User: Which surface of this bacterial N-acetyltransferase does the nanobody cover?

Target: MSNEGLEIRHHDEGSQGEYRAHLSNSDKIGRLTWKKRGENVRVADHTLVPKEIGGRGIAAALVDALIKDARQEGFKIVPQCSYVEKKFDEHPEWSDLRAL

Starting nanobody: EVQLVESGGGVVQPGGSLRLSCAASGFTISDATIYWYRQAAGIERELIASINDYGISYYVDSVKGRFTISRDNSENTMYLQMNSLRAEDTGLYYCAALIHRSRIYYLYWGQGTLVTVSS

Structure prediction before any mutation:
Amino acid sequence: MSNEGLEIRHHDEGSQGEYRAHLSNSDKIGRLTWKKRGENVRVADHTLVPKEIGGRGIAAALVDALIKDARQEGFKIVPQCSYVEKKFDEHPEWSDLRAL
Amino acid sequence: EVQLVESGGGVVQPGGSLRLSCAASGFTISDATIYWYRQAAGIERELIASINDYGISYYVDSVKGRFTISRDNSENTMYLQMNSLRAEDTGLYYCAALIHRSRIYYLYWGQGTLVTVSS
């Protein structure tokens, strides 16, 4: 039985974008959206995982993907979404990535 | 081909300890975020611990101070040391890895290993 695997793809439209999480056997997607604020800041404003694909660690993986991209690409994050804000509060090692 | 294989589950008395292992192949564990989840009968999987590619760990409150996540890069293996086990720790324990390849993040899961805490 294959591991169903979860793929997270980032869709960057410049002034806004989102991370989309897909399971290979579902048309439901998890999403984490952002909007640009200036050149190096992204406001993470929504995290949404449909119930049909819940309980698979998708929201945490979406945030972890955003964090890894921030470190690699050099942007900071305003955690406007309550889920992302909670994750930042739980991770003091991310404090250098946080913008106000 | 990415694989994660858990082992080390079993039956243990309350207050006891177990060490779970997660052997990885097809990727280098130091490049990934590693997670441990557990699933009790009739409920959804819950994240209980993670370790990032810098080696910084996160734990949920219910296991903090009792469980320790670690990794051995030379063995490409992750561990979960579980101490002071309680009946509510009974469940199927999964490791997972978030891997970044070619602009896509992949989350892979192991098969799970069963931990039963009973007197």

Model: It covers the target's strand from L6 to R9, a loop around G57, the helix face from A61 to R71, and a patch at E90, H91 and E93. All structures and binding effects here are computed, not measured. Numbering runs sequentially along each chain rather than following an antibody scheme.

User: With the starting nanobody as the reference, what do I29V and Y58F do?

Model: The modelled interaction gets stronger, and this mutant becomes the reference. In CDR2, F58 gives up tyrosine's hydrogen bond to target E90 but still rests against E90 and H91, so the hydroxyl appears dispensable. Position 29 in CDR1 makes no lasting contact in either form. Neither substitution can be credited alone.

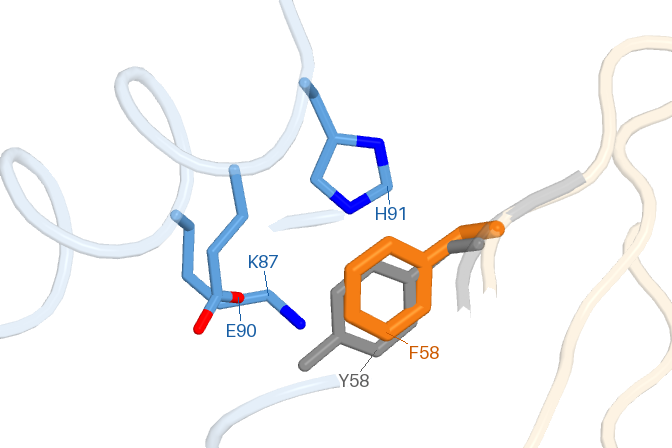
Y58F beside target K87, E90 and H91, with the old side chain gray, the new one orange and target residues blue. Only one of the repeated predictions is pictured each time, with dashes for its possible hydrogen bonds; the text goes by what most predictions agree on, which may be fewer bonds.

User: What about I104V in CDR3?

Model: Predicted binding is about the same, so the reference keeps I104. Valine is one carbon smaller but lies against the same target residues, E7 and R9.

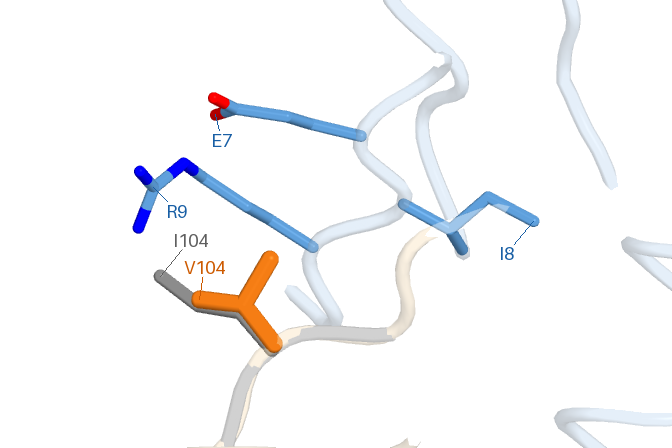
I104V with target E7, I8 and R9.

User: And L107T, in the same loop?

Model: It is a far poorer predicted binder and is dropped. L107 pairs its backbone with that of target L6 and also nestles against that residue. The mutant cannot be placed reliably, so its contacts are unknown; short, polar threonine may support this pairing badly.

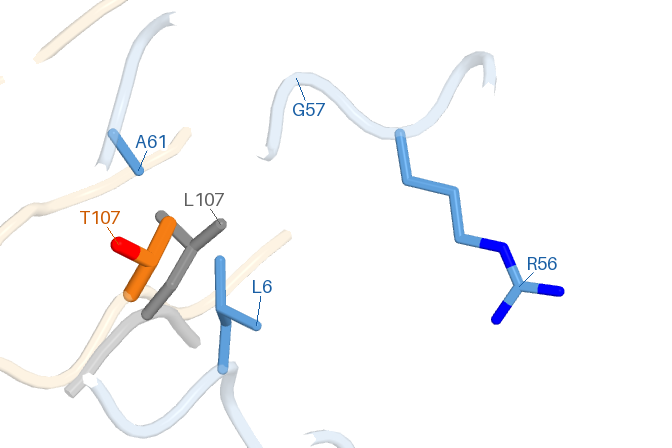
L107T with target L6, R56, G57 and A61.

User: How does T33V in CDR1 fare?

Model: It outperforms the reference in silico and is carried forward. T33 only grazes target D64, while V33 grazes both D64 and K68. Exchanging a hydroxyl for a methyl preserves the shape and may better suit the carbon portions of those side chains.

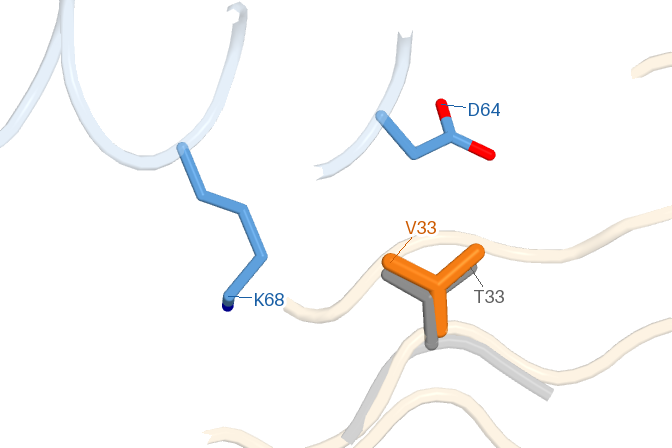
T33V with target D64 and K68.

User: What happens with Y54L and R103G together?

Model: This is a better predicted binder, and both substitutions join the reference. Y54 in CDR2 leans on target R71, which L54 hardly reaches, and position 103 in CDR3 has no stable contact before or after. Elsewhere, binder N52 gains a hydrogen bond to target E93 and the W109 backbone gains one to target N3, while binder R45 leaves target M1. The loops may settle more favorably, though either substitution could be responsible.

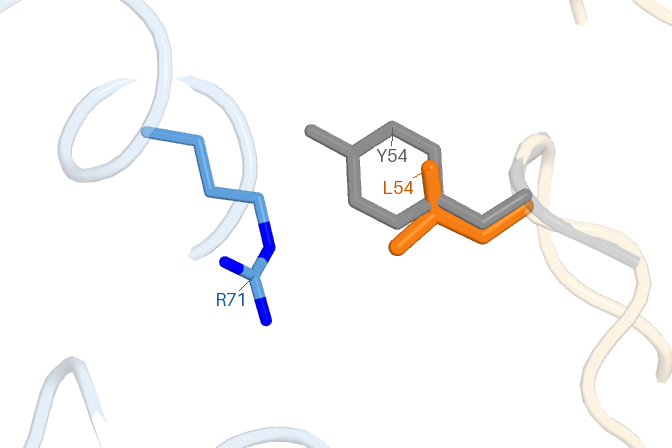
Y54L with target R71.

User: What does I56V do in CDR2?

Model: It comes out about level in silico, and I56 stays. Both side chains sit against target E93. The bond from binder W109 to target N3 disappears without evident cost.

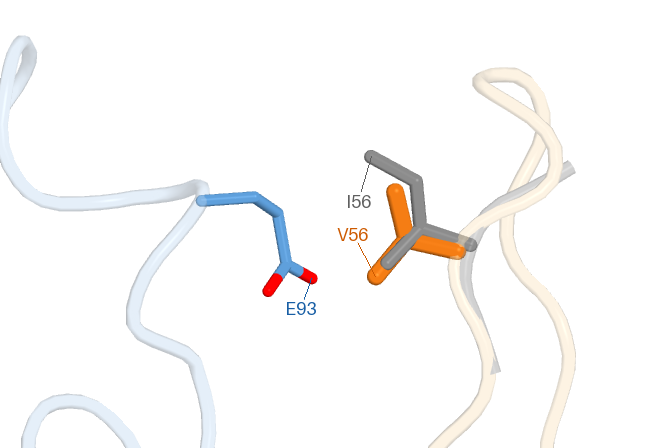
I56V with target E93.

User: How about S50L with D53Y?

Model: The modelled interaction gets much weaker, so neither is kept. In CDR2, L50 presses on target H91, which serine only brushed. Y53 lies against target K68 but cannot form aspartate's salt bridge. Losing that charge pair probably hurts, and the bulkier L50 may contribute.

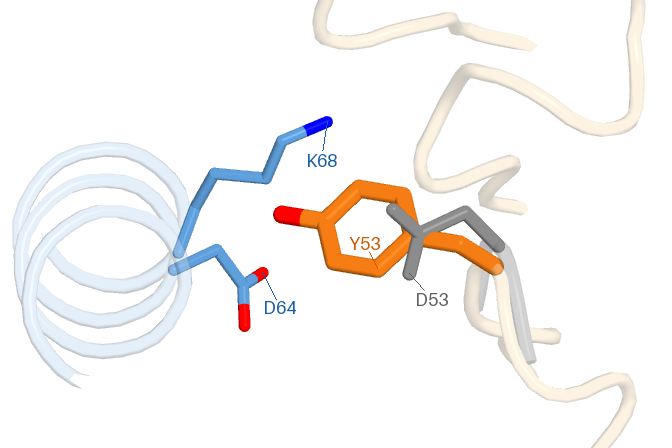
D53Y with target D64 and K68.

User: And F58Y with L98F?

Model: The pair underperforms badly in silico and is set aside. Y58 keeps the ring contacts with target E90 and H91. In CDR3, F98 touches target A65 as well as leucine's partners, A61 and D64. Binder W109 picks up target L6, while binder N52 loses its bond to E93. A ring at 98 may be too large to sit comfortably on the helix, although its effect is not isolated.

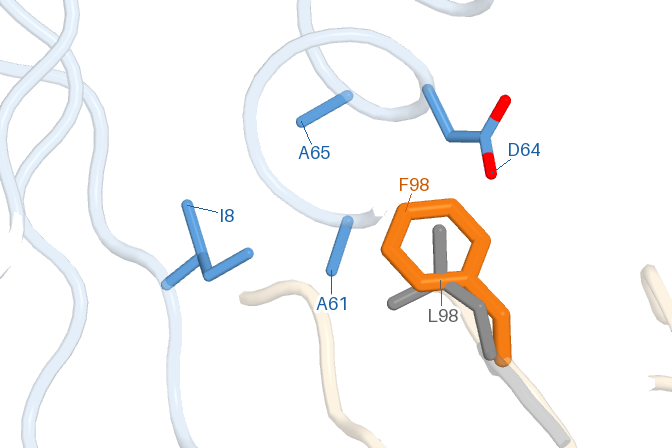
L98F with target I8, A61, D64 and A65.

User: What does I104V do in the present reference?

Model: Again the predicted binding hardly moves, and isoleucine remains. This time valine holds target R9 but loses E7, suggesting that this contact with E7 adds little.

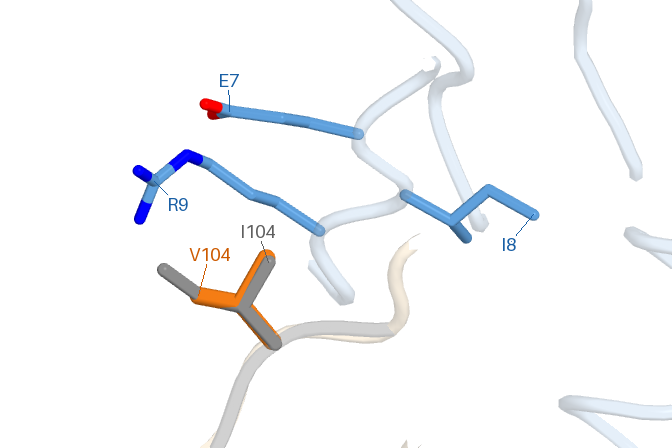
I104V beside target E7, I8 and R9.

User: What about D53T alone?

Model: It is a poorer predicted binder, so D53 stays. The salt bridge to target K68 gives way to a glancing touch from neutral threonine. As a single substitution, this is more direct evidence that a negative charge helps here.

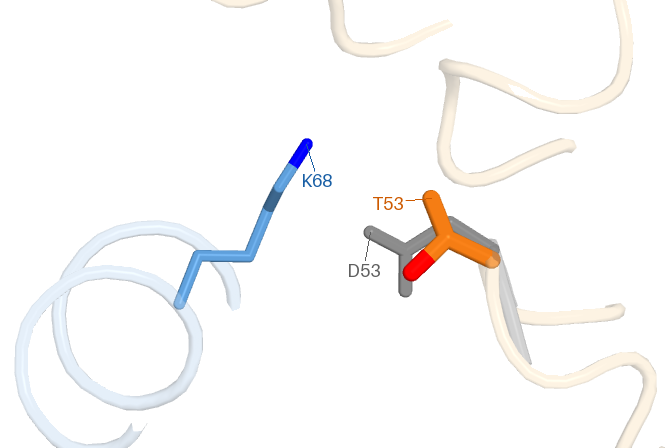
D53T with target K68.

User: How do F58T and I104D fare?

Model: They weaken the modelled interaction sharply and are discarded. T58 still meets target H91 but no longer covers E90. D104 stays against target R9, yet puts a negative charge near target E7, where isoleucine was neutral. Repulsion and the missing ring are both plausible costs.

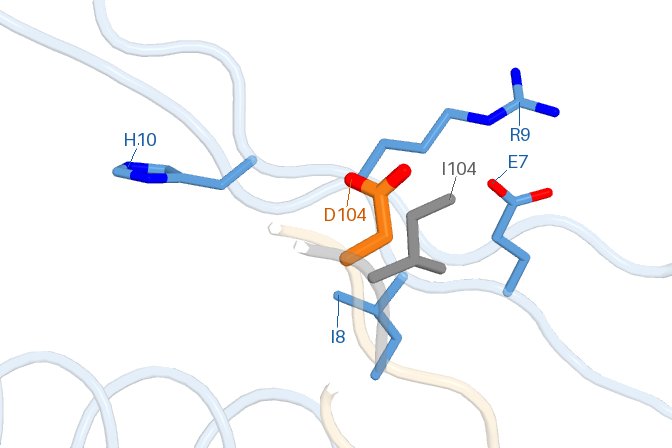
I104D with target E7, I8, R9 and H10.

User: And Y108F in CDR3?

Model: The prediction is essentially unchanged, and the reference stands. Y108 only skims target N3, and F108 has no persistent contact, as fits a peripheral position. Binder W109 also loses its backbone bond to N3.

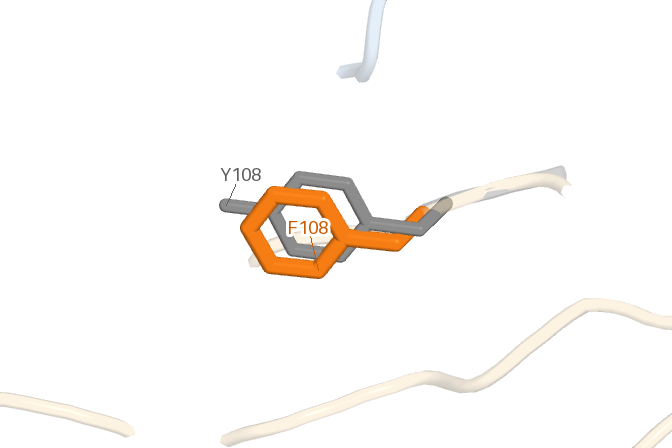
Y108F, with no target residue close enough to draw.

User: What comes of V33Y with L107R?

Model: This mutant falls far below the reference in silico and is not retained. Y33 lies against target D64 and K68, where valine made only light contact. R107 preserves the pairing with target L6, adding a salt bridge to E4 and hydrogen bonds to the R56 and G57 backbones. Binder W109 also bonds to E4. However, binder Y37, N52 and L98 lose contact with target G57, E93 and A61, respectively. The larger side chains may win local contacts by disturbing the wider fit.

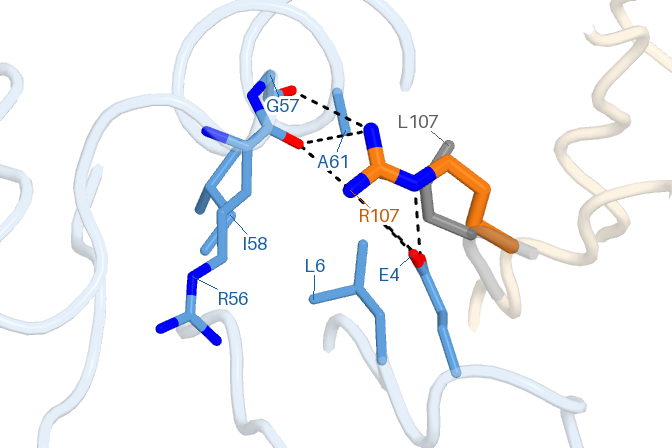
L107R with target E4, L6, R56 and G57.

User: What about V33N with F58H?

Model: The modelled interaction gets weaker, leaving the reference in place. N33 gains a hydrogen bond to target K68. H58 stays against target H91 and trades packing on E90 for a bond to its backbone. Meanwhile, binder L98 loses target A61, I104 loses E7, and W109 loses its bond to N3. Polar groups must shed water to bind, and the new bonds may not repay that cost.

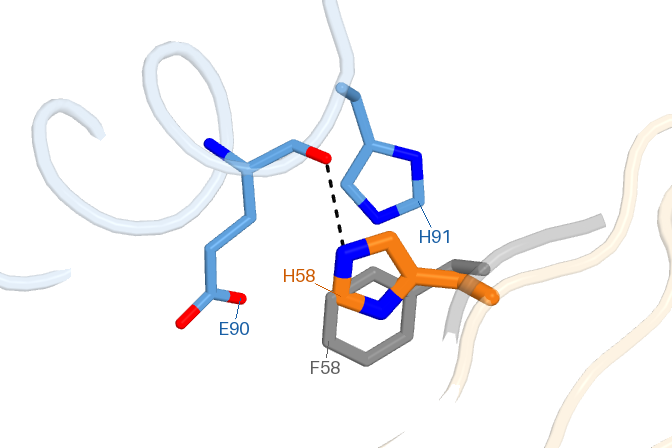
F58H with target E90 and H91.

User: How does I104L with Y106I compare?

Model: It is a much poorer predicted binder, and neither substitution is adopted. L104 retains target R9 but not E7. Y106 rested on E7, whereas I106 merely brushes target G5, L6 and E7. Binder W109's bond to target N3 also goes. Since I104V sheds E7 harmlessly, losing the ring at 106 is a plausible cause, though leucine's different branching could matter too.

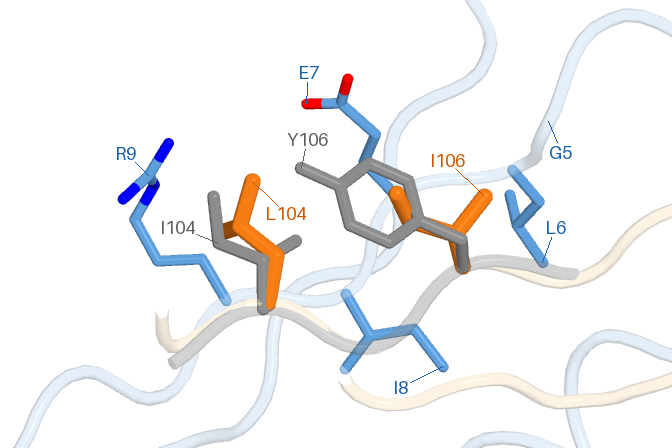
I104L and Y106I with target G5 through R9.

User: And V33N with L98D?

Model: The mutant greatly underperforms in silico and is rejected. No dependable binding arrangement emerges, so new contacts cannot be described. Binder L98 normally sits on target A61 and D64, where aspartate would remove hydrophobic surface and probably repel D64. N33, replacing a valine near that same acid, may add to the loss.

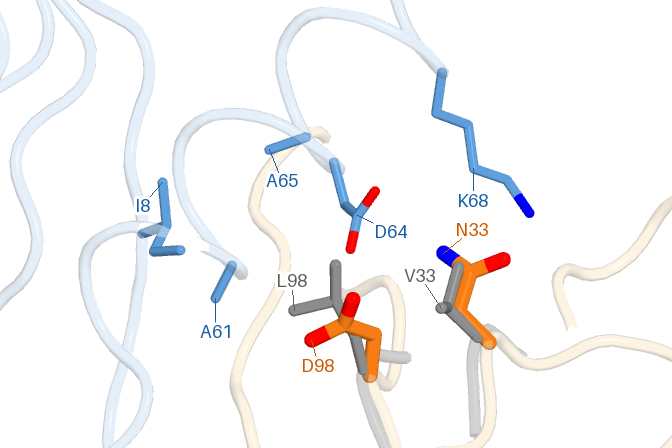
L98D and V33N laid onto the reference pose, with target I8, A61, D64, A65 and K68.

User: What do I56N and F58I do?

Model: Predicted binding weakens, so the reference holds. N56 still meets target E93, and I58 still meets E90 and H91. With the same partners as before, the contacts do not explain the decline.

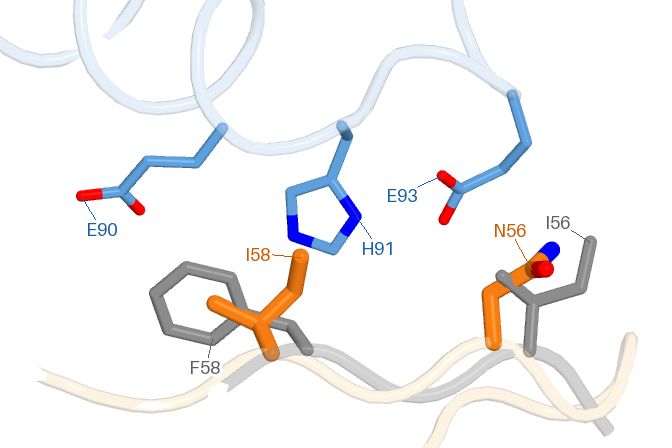
F58I and I56N with target E90, H91 and E93.

User: How about I56M with Y105V?

Model: The modelled interaction becomes far weaker, and both are left out. In CDR3, Y105 pairs with the backbone of target I8, lies across A65, K68 and D69, and hydrogen-bonds to D69. The mutant has no trustworthy pose, but valine is probably too short to link strand and helix this way. An effect of methionine replacing I56 beside target E93 cannot be excluded.

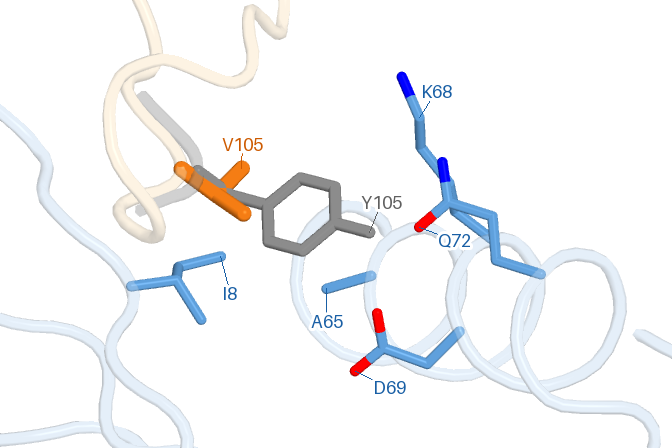
Y105V with target I8, A65, K68, D69 and Q72.

User: Which design comes out best overall, and what does this target want from a binder?

Model: The best carries I29V, T33V, Y54L, Y58F and R103G. It is a far better predicted binder than the start, with a confidently modelled interface.

Final nanobody: EVQLVESGGGVVQPGGSLRLSCAASGFTVSDAVIYWYRQAAGIERELIASINDLGISFYVDSVKGRFTISRDNSENTMYLQMNSLRAEDTGLYYCAALIHRSGIYYLYWGQGTLVTVSS

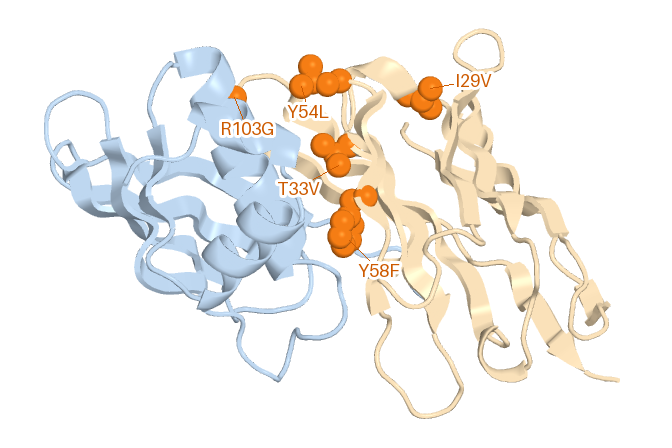
The final complex, with the target pale blue, the binder pale orange and side chains that differ from the start as orange spheres.

The predictions favor a CDR3 that pairs with the backbone of target L6 and I8, using leucine at 107 and tyrosine at 105, with another tyrosine at 106. Isoleucine and valine serve about equally at 104.

Against the target helix, they favor an acid at binder position 53 for K68, a small nonpolar valine at 33, and leucine at 98, while binder Y35 retains its hydrogen bond to D64. At the patch from target E90 to E93, they favor phenylalanine at 58 and isoleucine or valine at 56, with binder N52 bonding to E93.

They disfavor threonine at 53 or 107. Less certainly, because those substitutions come in pairs, they disfavor acids facing target E7 or D64, bulkier residues at 33, 98 or 107, and removal of the rings at 58, 105 or 106. Extra hydrogen bonds or salt bridges do not ensure a better predicted binder when contacts elsewhere are lost.